Designing an antibody Fv against a DUF4351 protein

The target, a DUF4351 domain-containing protein from Massilimicrobiota timonensis, possibly just one domain of it: MCQAIRDYGKENLNKGKSIGRNEGIIQTLIKLLKSKLGHLSKDTLATIQSCTQEQLDSLTVHIFDINSEEDIFQFIL

The starting Fv: VH: QVQLQQSAAELARPGASVKMSCKASGYTFTRRAIHWIKQRPGQGLEWIGYILPNGSYTEYNQKFRDKTTLTADKSSSTAYMQLSSLTSEDSAVYYCARLVNPSNYSGYWGQGTLVTVSA VL: QAVVTQESALTTSPGETVTLTCRSSTGADPTSHAFNWVQEKPDHLFTGLIGGNNKRIPGVPARFSGSLIGDKAALTITGAQTEDEAIYFCALDTDTDFVFGGGTKLTVL

The site is largely helical, with a loop at target H39 to S41. VL meets that loop and K34, VH covers D43, A46, Q49, E69 and F73, and both chains surround K42. Residues labelled VH or VL are the binder's, numbered sequentially along each chain; unlabelled ones are the target's. All structures and binding outcomes here are computed predictions, not measurements.

Trial 1. VH A33R, Y50V and P102A give a large predicted regression from the parent sequence, initially the starting Fv. The variant cannot be placed reliably. Valine probably cannot replace the VH Y50 ring against K42 and A46, and arginine may crowd the spot where VH A33 grazes D43. VH P102 had rested against E69.

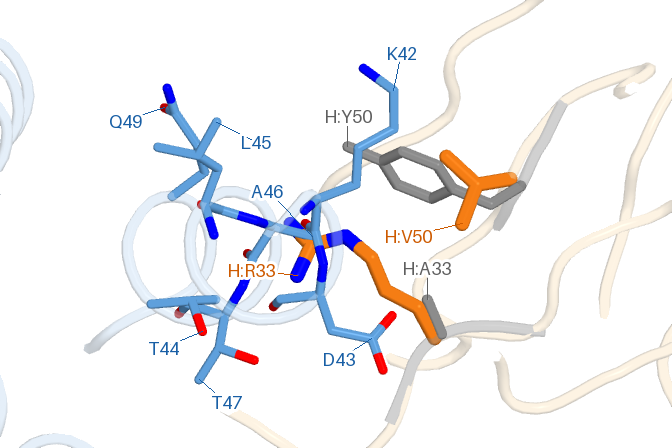
VH A33R and Y50V near K42, D43 and A46, overlaid on the parent pose, with old side chains gray, new ones orange and target residues blue. Only one of the repeated predictions is pictured each time, with dashes for its possible hydrogen bonds; the text goes by what most predictions agree on, which may be fewer bonds.

Trial 2. The model estimates that VH N101S with VL A34G weakens binding. VH N101 hydrogen-bonds to S41 and D43, while VL A34 only brushes H39. Serine may be too short to bridge those polar partners, though the new pose is too uncertain to tell.

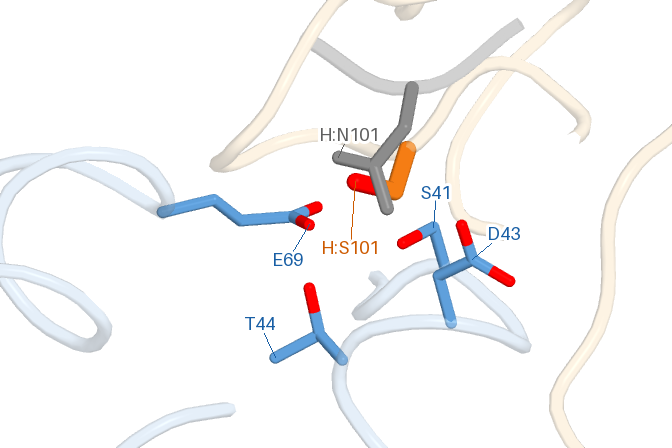
VH N101S near S41 and D43, overlaid on the parent pose.

Trial 3. For VH L99Q with VL D95A and D97E, the predicted verdict is a large loss. No dependable pose emerges. VH L99 and VL D97 only skim D43 and K42, respectively, but VL D95 forms a salt bridge with K34. Alanine cannot, making it the natural suspect.

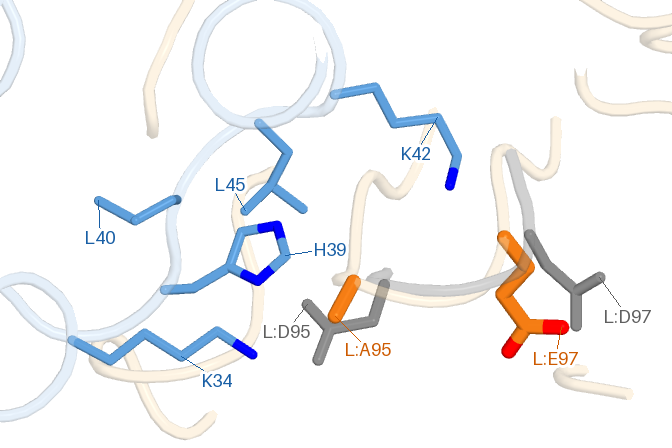
VL D95A and D97E near K34 and K42, overlaid on the parent pose.

Trial 4. VL P30A, D95E and D97T bring a predicted regression. The placement is again uncertain. Glutamate keeps the charge facing K34 but carries it farther out, and removing VL P30 may loosen the loop that makes a main-chain hydrogen bond with H39.

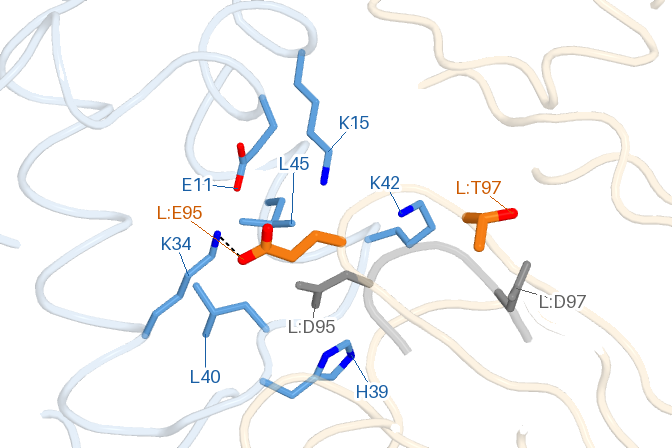
VL D95E and D97T near K34, H39 and K42.

Trial 5. By the model's estimate, VH L52E with VL T31I and T96D diminishes binding. The two threonines lie at the fringe, VL T31 by G38 and H39 and VL T96 by K42. VH L52 covers A46, whose methyl group offers a carboxylate little, but without a trustworthy pose that explanation is tentative.

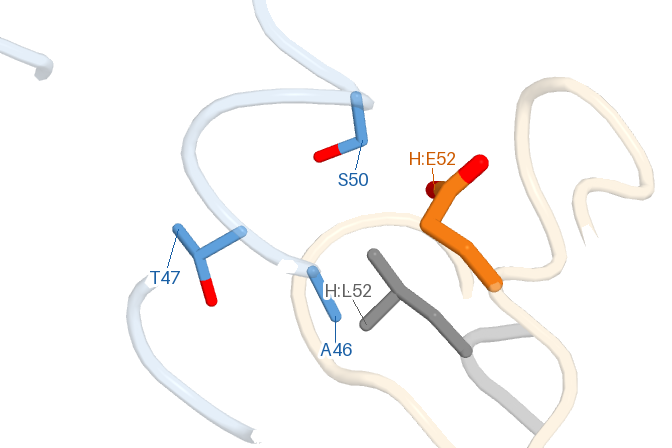
VH L52E near A46, T47 and S50.

Trial 6. VL D95P and D97E come out as a predicted loss. The geometry is unresolved, but proline cannot pair with K34 and may distort the backbone through which VL D95 hydrogen-bonds to K42.

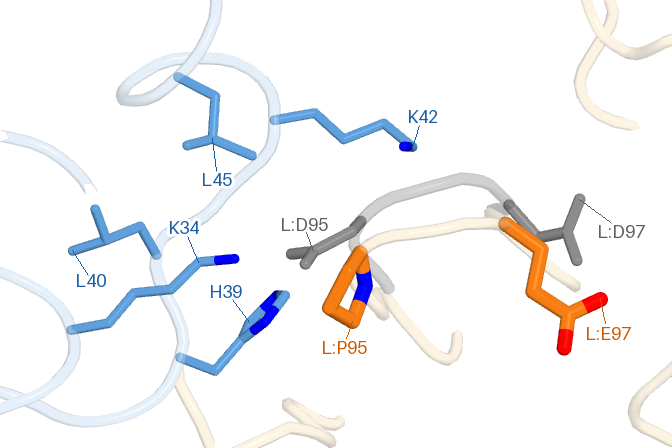
VL D95P and D97E near K34 and K42, overlaid on the parent pose.

Trial 7. With VH L52W and S103T plus VL D93Y, the prediction is a large regression. VL D93 lies against S41 and hydrogen-bonds to H39 and the K42 backbone, a close network unlikely to accommodate tyrosine. The VH mutations also add bulk, against A46 and against E69 and F73. No reliable pose separates these effects.

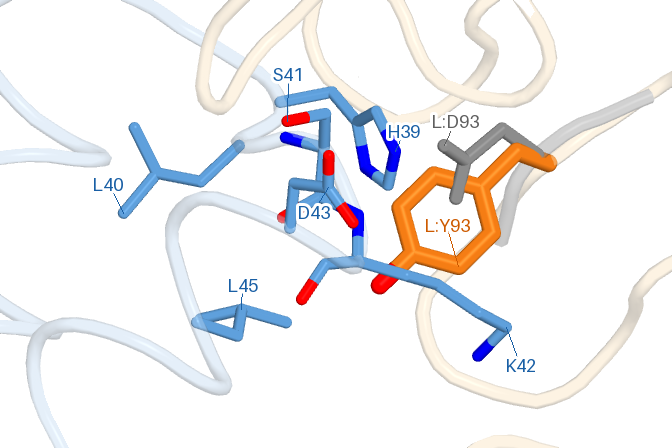
VL D93Y near H39, S41 and K42, overlaid on the parent pose.

Trial 8. The model estimates that VH N54K, Y57I and S103A strengthen binding. Where asparagine just grazed S50, the longer VH K54 lies along it and reaches a hydrogen bond with Q55. VH I57 keeps the Q49 contact and adds S50, while VH A103 stays against E69 and F73. Fuller coverage around S50 plausibly helps, though no mutation is tested alone. This becomes the parent sequence.

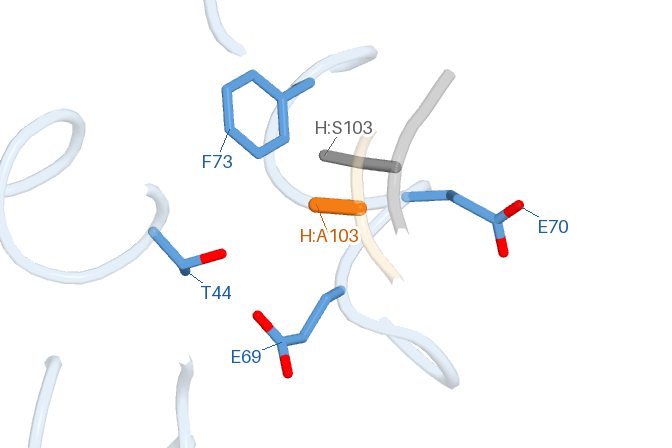
VH S103A near T44, E69, E70 and F73.

Trial 9. For VL D93S and F98L, the computed verdict is a large loss. The pose becomes unreliable. Serine probably cannot sustain the VL D93 network at H39 and K42, and leucine removes the aromatic ring that VL F98 sets against K42.

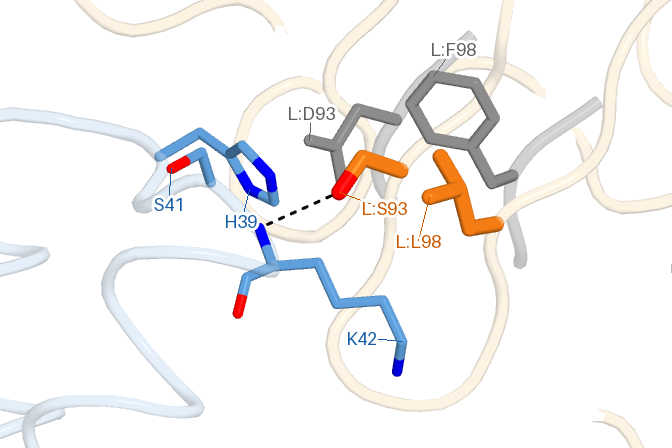
VL D93S and F98L near H39, S41 and K42.

Trial 10. VH K54D and A103S give a predicted regression. The short aspartate loses Q55 and hardly reaches S50. The restored VH S103 keeps E69 and F73 and adds a hydrogen bond to T44, so the lost lysine contacts seem the likelier cost.

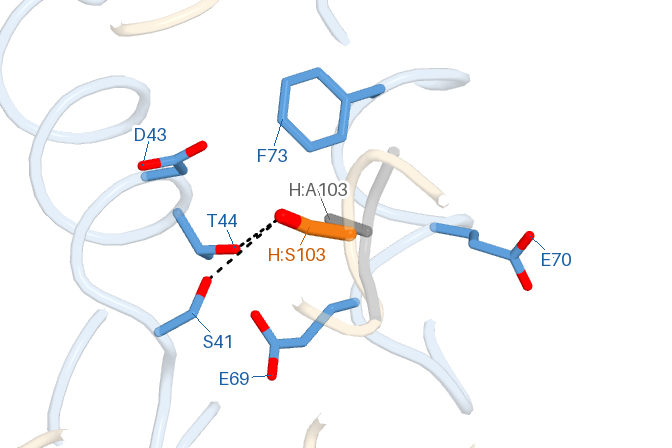
VH A103S near T44, E69 and F73.

Trial 11. In the model, VH L52T with VL F98L reduces binding. Threonine touches both A46 and S50, but VL L98 lets go of K42. VH K54 also loses Q55, and VH I57 loses S50. New contacts, including a VH N101 hydrogen bond to T44, apparently do not compensate. A pose survives F98L here, which points toward VL D93S as the greater disruption in trial 9.

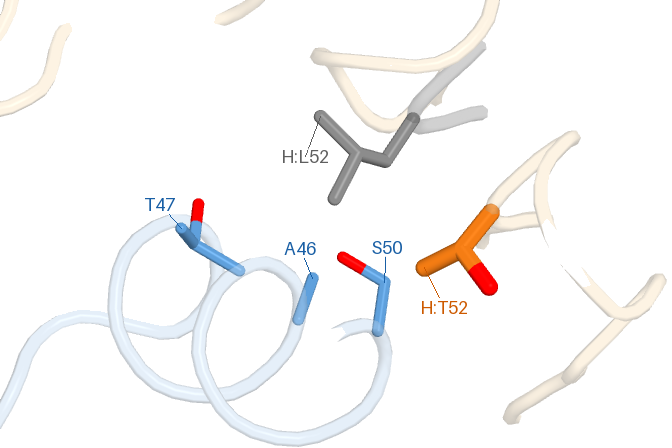
VH L52T near A46, T47 and S50.

Trial 12. VH S56G and Y105P with VL H33Q come out as a predicted gain. The contacts do not explain it. VH 56 stays clear of the target, VL 33 still only skims H39, VH P105 gives up the tyrosine's hydrogen bond and packing with E70, and VH A103 loses E69. Glycine and proline may act through loop shape. All three mutations enter the parent sequence.

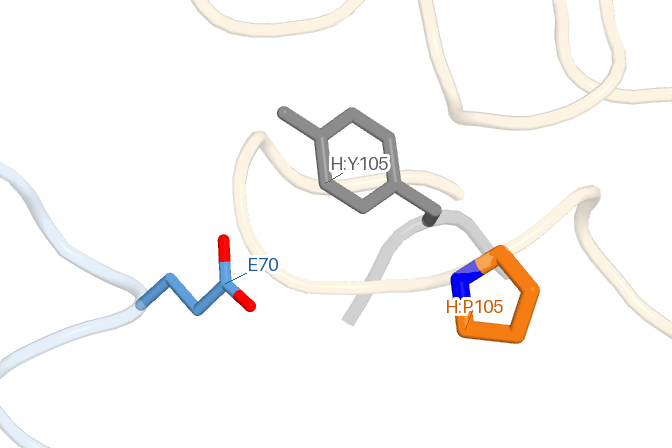
VH Y105P near E70.

Trial 13. VH T58I and P102A yield a predicted improvement, and both are carried forward. VH 58 has no stable target contact either way, and VH A102 meets E69 as proline did. VL D93 settles against S41, suggesting an indirect adjustment. P102A is tolerated here, so the other two mutations look more suspect in trial 1, although the background differs.

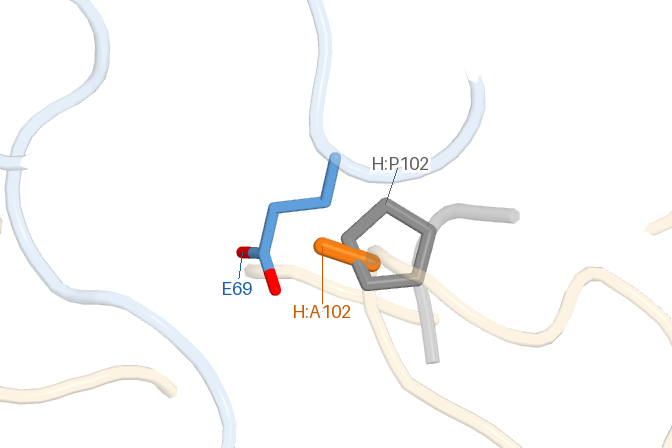
VH P102A near E69.

Trial 14. The model estimates that VH R32K and L52E sharply diminish binding. Lysine, lacking arginine's flat guanidinium group, almost loses the F73 ring. VH E52 keeps A46 and hydrogen-bonds to S50, but VH K54 loses its packing and backbone hydrogen bond there, so glutamate may merely displace a useful neighbour.

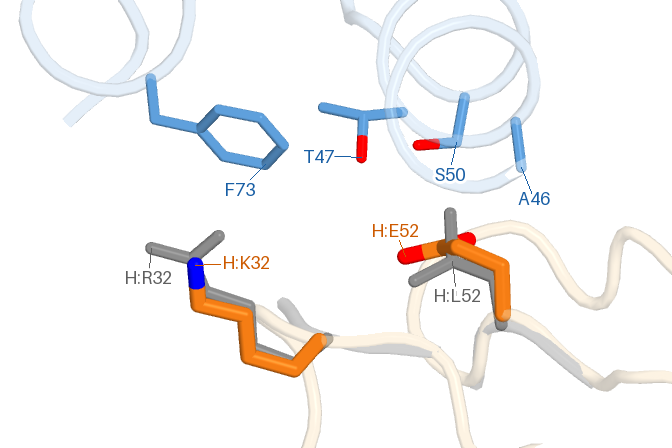
VH L52E and R32K near A46, S50 and F73.

Trial 15. For VH L52V, E59R and A103S, the predicted verdict is a large loss. Valine retains A46, and serine trades F73 for E69 and a hydrogen bond to the E70 backbone. The likeliest cause is the charge reversal at VH 59, which removes the salt bridge with K42. VH W47 also loses K42, and the hydrogen bonds from VH H35 to D43 and VH K54 to S50 disappear.

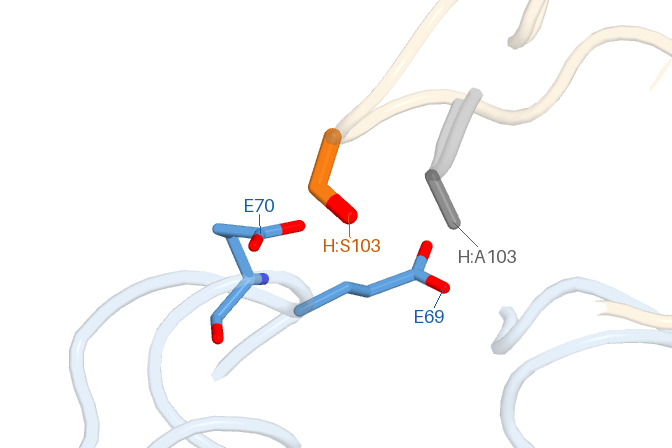
VH A103S near E69 and E70, with the parent binder overlaid on the new pose.

Trial 16. VH L99T with VL D93E and D95I brings a large predicted regression. No credible pose remains. VH L99 is marginal at D43, but isoleucine cannot form the K34 salt bridge, and glutamate may be too long for the VL D93 network despite keeping its charge.

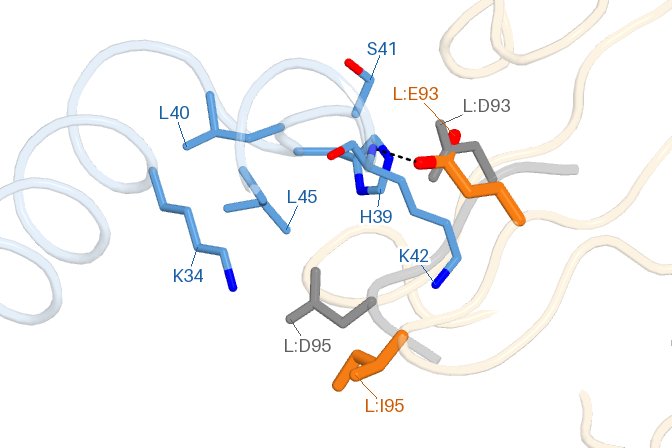
VL D93E and D95I near K34, H39, S41 and K42.

Trial 17. The model estimates that VH Y50Q and N101D with VL D97E weaken binding. Glutamine hydrogen-bonds to the K42 backbone but abandons A46, and VL E97 remains peripheral. VH D101 hydrogen-bonds to S41 yet puts a negative charge beside D43, probably a repulsive pairing. D43 gains contact with VH A33 but loses its hydrogen bonds to VH 101 and VH H35.

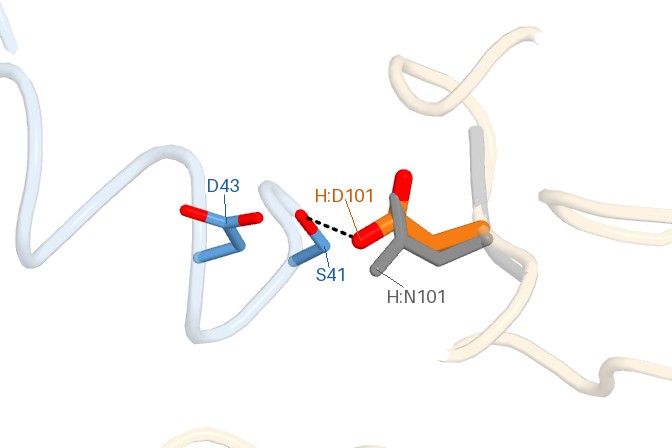
VH N101D near S41 and D43.

The best design is that of trial 13, predicted to bind far better than the start and with a confidently modelled interface. It carries VH N54K, S56G, Y57I, T58I, P102A, S103A and Y105P, plus VL H33Q.

Its sequence: VH: QVQLQQSAAELARPGASVKMSCKASGYTFTRRAIHWIKQRPGQGLEWIGYILPKGGIIEYNQKFRDKTTLTADKSSSTAYMQLSSLTSEDSAVYYCARLVNAANPSGYWGQGTLVTVSA VL: QAVVTQESALTTSPGETVTLTCRSSTGADPTSQAFNWVQEKPDHLFTGLIGGNNKRIPGVPARFSGSLIGDKAALTITGAQTEDEAIYFCALDTDTDFVFGGGTKLTVL

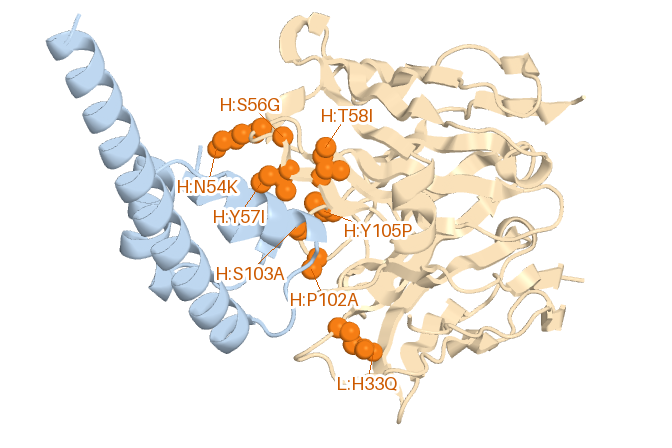
The whole final complex, target pale blue and binder pale orange, with side chains that differ from the start as orange spheres.

Since mutations always came in groups, preferences at single positions are inferences. The predictions favor enclosing K42 with the aromatic VH W47, VH Y50 and VL F98, and pairing its charge with VH E59. They favor aspartate at VL 93, for the H39 to K42 stretch, and at VL 95, opposite K34. Every variant replacing either fared worse, even with glutamate.

D43 appears to want neutral hydrogen-bond partners, VH N101 and VH H35. Around A46 to Q55, the predictions favor aliphatic VH L52 and VH I57 with a long, hydrogen-bonding VH K54. At E69 and F73 they favor small alanines at VH 102 and 103, with VH R32 against the ring. Avoid a positive charge facing K42, a negative one beside D43, and new hydrogen bonds that come at the expense of established contacts.